The starting design is a nanobody directed at a bacterial DUF985 domain-containing protein.

Target sequence: MTADEVIALLGLVPHPEGGHFRETFRDPTEVAPGRAASTAIYFLLAKGERSHWHRVDAAEVWHWHGGAPLRLSVAADRATPETVTLGQNLAAGERPQAVVPAHAWQAAESLGDWTLVGCTVAPGFSFETFELAPPDFAP

Starting binder sequence: EVQLVESGGGLVQTGGSLRLSCTASGSLADFDNMGWYRQVPGTQYELVASIDSKGRTGYEDSVKGRFTISRDNAKNTLYLQMNSLKPEDTGMYYCAGSDSKTDSLSWGQGTQVTVSS

All structures and effects on binding described here are computed, not measured.

The binder sits over the target's Pro14 to Phe21 stretch, where Asn33 (CDR1), Ser50 (CDR2) and Ser98 (CDR3) hydrogen-bond to the target backbone. The binder's Lys54 and Arg56 form salt bridges with Asp4 on a target helix, and its Asp103 pairs with Arg50 on a target loop. The framework also takes part, with Tyr37 and Leu47 resting against target Pro16.

## Design 1: CDR2

R56N/G58W is predicted to be strongly damaging relative to the starting design, which serves as the initial reference. Asn56 gives up arginine's salt bridge to target Asp4 and its packing against Ile7, while Trp58 settles on target Val13. The lost charge pair may be responsible, but its effect cannot be separated from that of the bulky tryptophan.

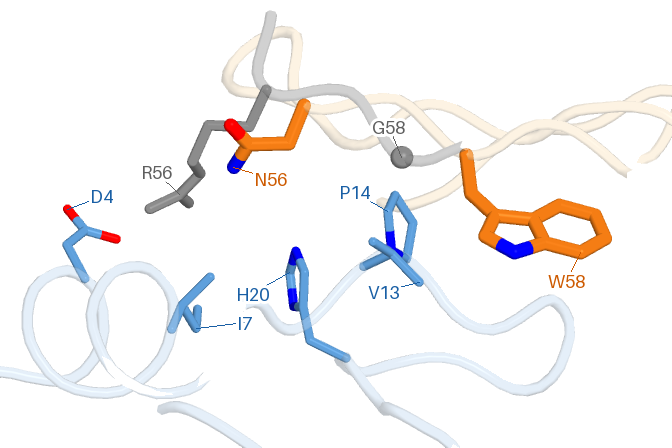
R56N/G58W, with old side chains in gray, new ones in orange, and target Asp4, Ile7, Val13 and Pro14 in blue. Only one of the repeated predictions is pictured each time, with dashes for its possible hydrogen bonds; the discussion ignores those that don't recur across predictions.

## Design 2: CDR3

The prediction for G97V/S98Y is damaging. Ser98 hydrogen-bonds to the backbone of target Pro16 and leans on His52, whereas Tyr98 lies against target Glu17 and Gly18 without that bond. Val97 makes no lasting contact. The ring's packing seems a poor exchange for a small, well-placed hydroxyl.

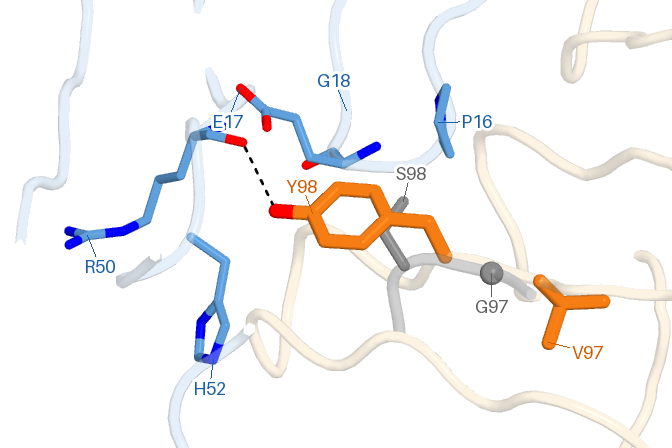
G97V/S98Y beside target Pro16, Glu17, Gly18 and His52.

## Design 3: CDR1 and CDR2

N33S/G55D is predicted to be damaging. Asn33 bridges the backbones of target His15 and Gly19, but the shorter serine reaches only His15. Binder position 55 stays clear of the target either way, which points toward Ser33, although replacing a glycine could also strain CDR2.

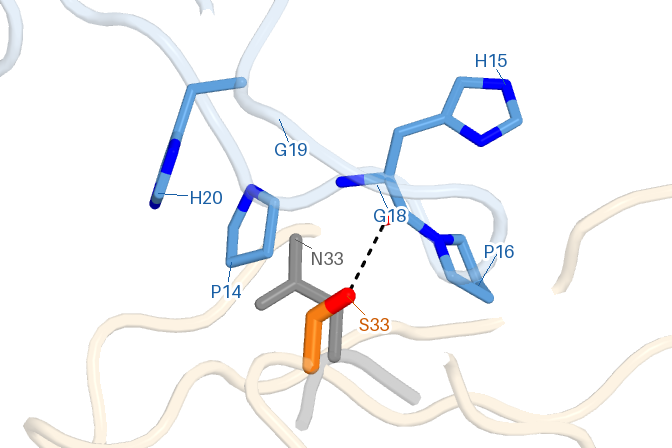
N33S with target His15, Pro16 and Gly19.

## Design 4: Across the CDRs

Together, N33F/S50Y/S104I are predicted to be severely damaging. The backbone hydrogen bonds from binder positions 33 and 50 vanish, and the binder repositions, with Phe33 against target Pro16, Phe127 and Phe130, and Tyr50 against target Leu132. Ile104 leaves target Pro135, and binder Asp52 loses its bond to target His20. The aromatic rings probably cannot fit where the small polar side chains sit.

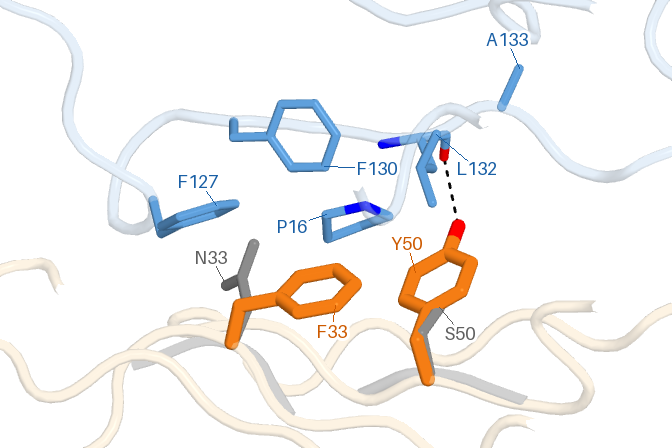
N33F/S50Y near target Pro16, Phe127, Phe130 and Leu132, with the old binder overlaid on the new pose.

## Design 5: CDR1 and CDR3

A strongly damaging effect is predicted for G35S/S104F/L105I. Phe104 extends the contact with target Pro135 to Pro134 and Phe137, Ile105 trades target Glu17 for His52, and Ser35, like glycine, only grazes target Pro16. Meanwhile, binder Ser98 loses its backbone hydrogen bond and Asn33 its packing. Added contact at the edge apparently fails to offset changes at the centre.

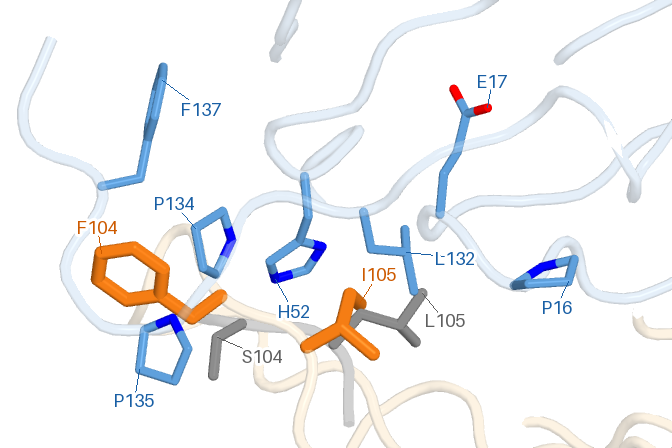
S104F/L105I among target His52, Leu132, Pro134, Pro135 and Phe137.

## Design 6: CDR2 and CDR3

I51Y/G97T is predicted to be highly damaging. Neither position has much contact with the target before or after, yet binder Asn33 and Leu47 both lose their packing against target Pro16. Position 51 usually faces into a nanobody's fold, so an indirect effect on binder shape is plausible.

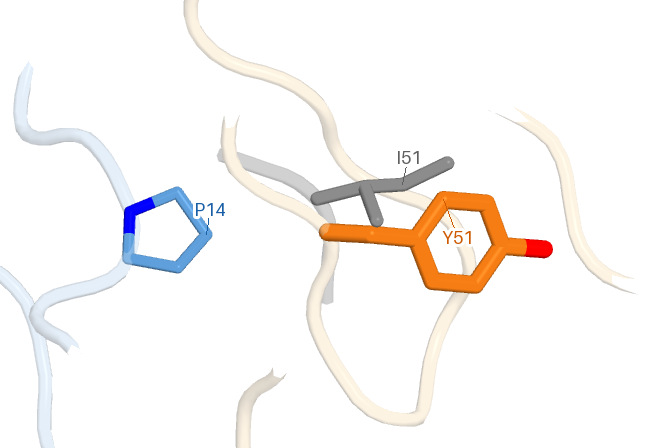
I51Y next to target Pro14.

## Design 7: CDR2 and CDR3

For I51M/S98Y, the predicted effect is severely damaging. Tyr98 lies against target Gly18, Arg50 and His52 but lacks serine's bond to the Pro16 backbone. Met51, like isoleucine, only brushes target Pro14. The contacts do not clearly explain why this design fares worse than design 2.

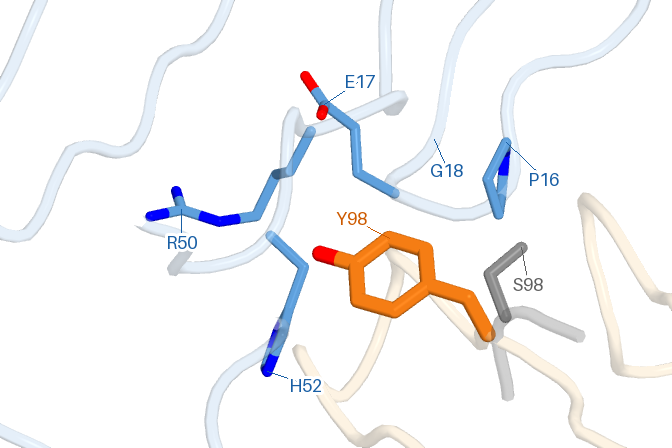
S98Y with target Pro16, Gly18, Arg50 and His52.

## Design 8: CDR2

S50V/T57I/G58M is predicted to be advantageous, and this design becomes the reference. Val50 exchanges serine's bond to the target Pro14 backbone for packing along Pro14, His15 and Pro16. Met58 reaches target Val13, Phe21 and Phe127, a hydrophobic patch that glycine leaves largely unused, while Ile57 remains marginal. Better nonpolar coverage is the likely benefit, though no substitution is tested alone.

The binder also settles differently. Its Ser98 now hydrogen-bonds to target His52, and its Asp32 comes close to the similarly charged target Glu49.

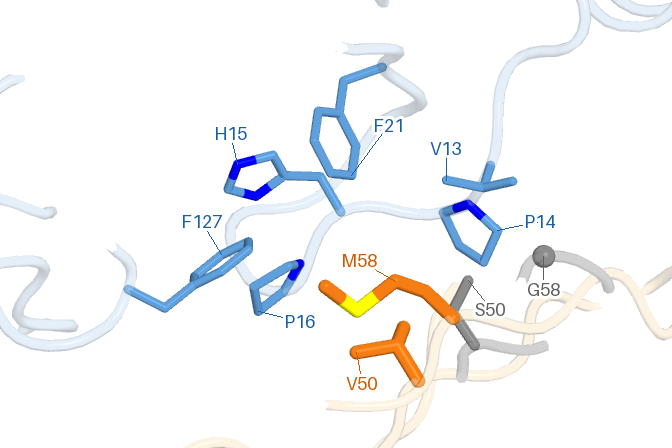
S50V/G58M against target Val13, Pro14, His15, Pro16, Phe21 and Phe127.

## Design 9: CDR2 and CDR3

Against the new reference, R56N/S98Y/L105F is predicted to be strongly damaging. The binder cannot be placed reliably, so its new contacts are unknown. The substitutions remove the arginine that pairs with target Asp4, the serine that bonds to target His52, and the leucine that meets target His52 and Leu132.

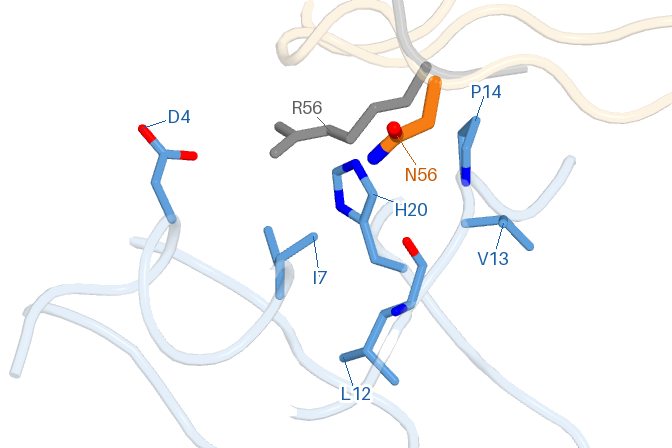
R56N overlaid on the reference pose, near target Asp4 and Ile7.

## Design 10: CDR2

V50Y/I51D/R56A is predicted to be severely damaging, and no dependable complex emerges. Alanine cannot retain the salt bridge to target Asp4, tyrosine may crowd the target's Pro14 to Pro16 segment where valine fits, and Asp51 may put a charge inside the binder's fold.

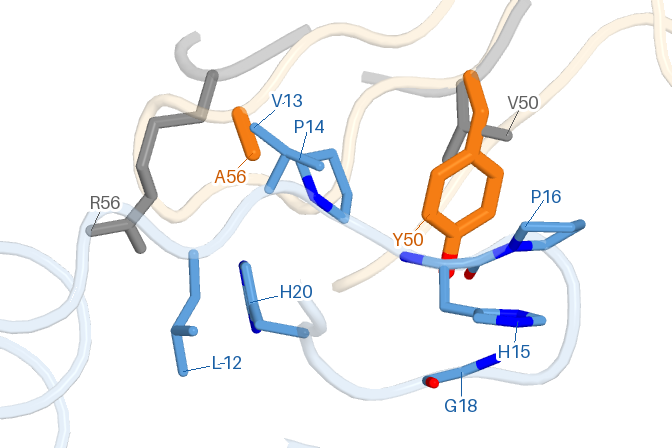
V50Y/R56A superimposed on the reference pose, beside target Pro14, His15 and Pro16.

## Design 11: CDR2 and CDR3

The prediction for I51Y/D103S/L105W is highly damaging, with the binder's placement left uncertain. Serine lacks the charge that pairs Asp103 with target Arg50, and tryptophan may be too large for the leucine site by target His52 and Leu132. Tyr51, shared with design 6, could also contribute.

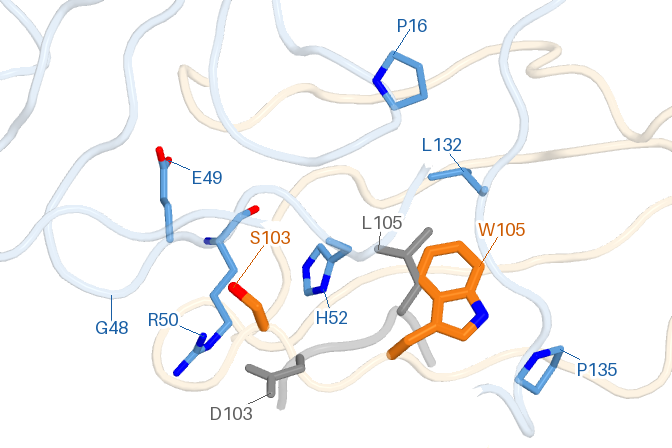
D103S/L105W laid onto the reference pose, with target Arg50, His52 and Leu132.

## Design 12: CDR1 and CDR3

N33D/S98R/S100Q is predicted to be strongly damaging and yields no trustworthy binding geometry. Aspartate lacks the hydrogen-bond donor that Asn33 can offer the target backbone, and arginine is much longer than the serine bonded to target His52. Either could matter more than replacing Ser100, which only skims target Gly48.

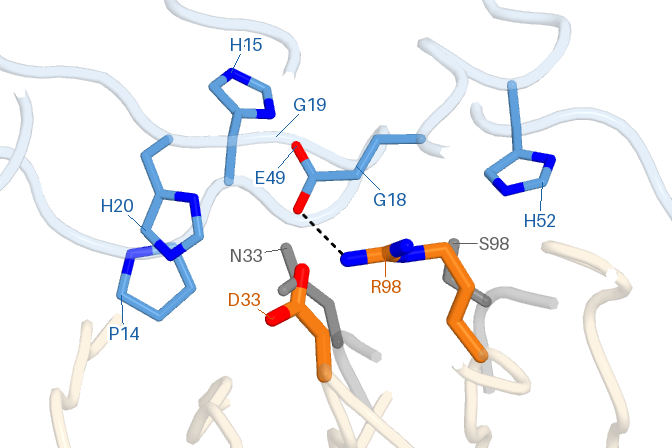
N33D/S98R near target His15, Gly19, Glu49 and His52.

## Design 13: CDR1 and CDR2

A severely damaging result is predicted for N33Y/I57F. Tyr33 bonds to the backbone of target Gly19 and contacts Gly18 and Glu49, but asparagine's bond to target His15 is gone. Phe57 stays as peripheral as isoleucine. As with design 3, this suggests that the full bridge from His15 to Gly19 matters.

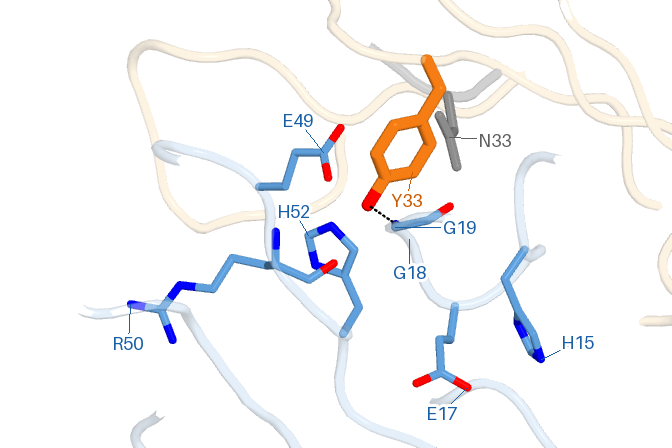
N33Y with target His15, Gly18, Gly19 and Glu49.

## Design 14: CDR1 and CDR2

D32Q/K54R is predicted to be advantageous, and both substitutions are carried into the reference. Neutral Gln32 still rests against target Glu49, now without aspartate's like charge, and adds a hydrogen bond to the backbone of target Gly48. Arg54 preserves lysine's salt bridge to target Asp4. The contacts suggest relief of repulsion and the added bond as reasons, but the gain belongs to the pair.

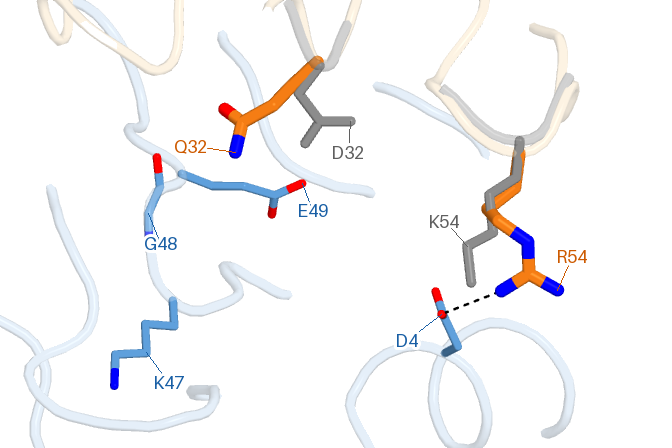
D32Q/K54R beside target Asp4, Gly48 and Glu49.

## Design 15: Across the CDRs

N33A/V50T/S98G is predicted to be highly damaging, leaving no reliable model of the complex. Alanine and glycine cannot make the side-chain hydrogen bonds to target His15, Gly19 and His52, and threonine brings a hydroxyl to valine's nonpolar contact. Several central interactions probably weaken at once.

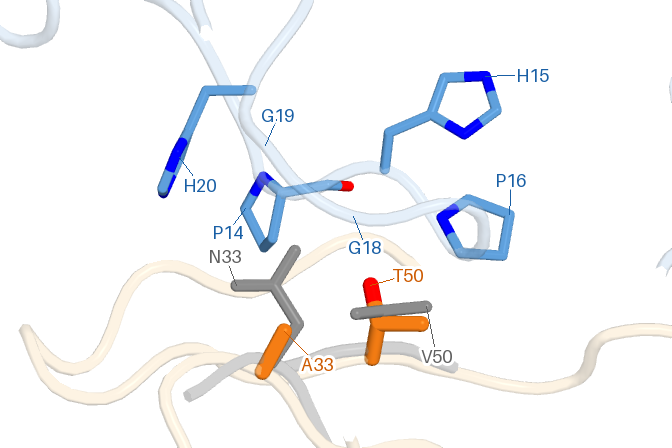
N33A/V50T overlaid on the reference pose, with target Pro14, His15, Pro16 and Gly19.

## The best design and what the target favors

Design 14 is the best overall. It carries D32Q/S50V/K54R/T57I/G58M and has a confidently modelled interface, with better predicted binding than the starting design.

Final binder sequence: EVQLVESGGGLVQTGGSLRLSCTASGSLADFQNMGWYRQVPGTQYELVAVIDSRGRIMYEDSVKGRFTISRDNAKNTLYLQMNSLKPEDTGMYYCAGSDSKTDSLSWGQGTQVTVSS

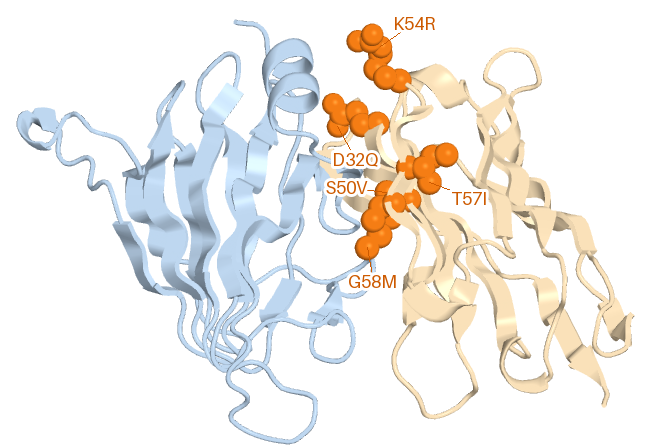
The final complex, with the target in pale blue, the binder in pale orange and the D32Q/S50V/K54R/T57I/G58M side chains as orange spheres.

The predictions favor compact polar side chains at the centre: binder Asn33 for the backbone of target His15 and Gly19, Ser98 for target His52, and Asp52 for target His20. Alongside these they favor moderately sized nonpolar groups, with binder Val50, supported by framework Tyr37 and Leu47, around target Pro16, Met58 on target Val13, Phe21 and Phe127, and Leu105 on target Leu132.

Around the edge, the favored charges complement the target: positive at binder positions 54 and 56 for target Asp4, negative at 103 for target Arg50, and neutral but polar at 32 beside target Glu49.

The predictions argue against replacing binder Asn33, Ile51, Arg56 or Ser98, and against aromatic rings at positions 50 and 105. Because every design combines substitutions, these preferences are inferences. Extra packing appears most useful where it covers the hydrophobic patch while leaving the Asn33 backbone bonds and the salt bridges in place.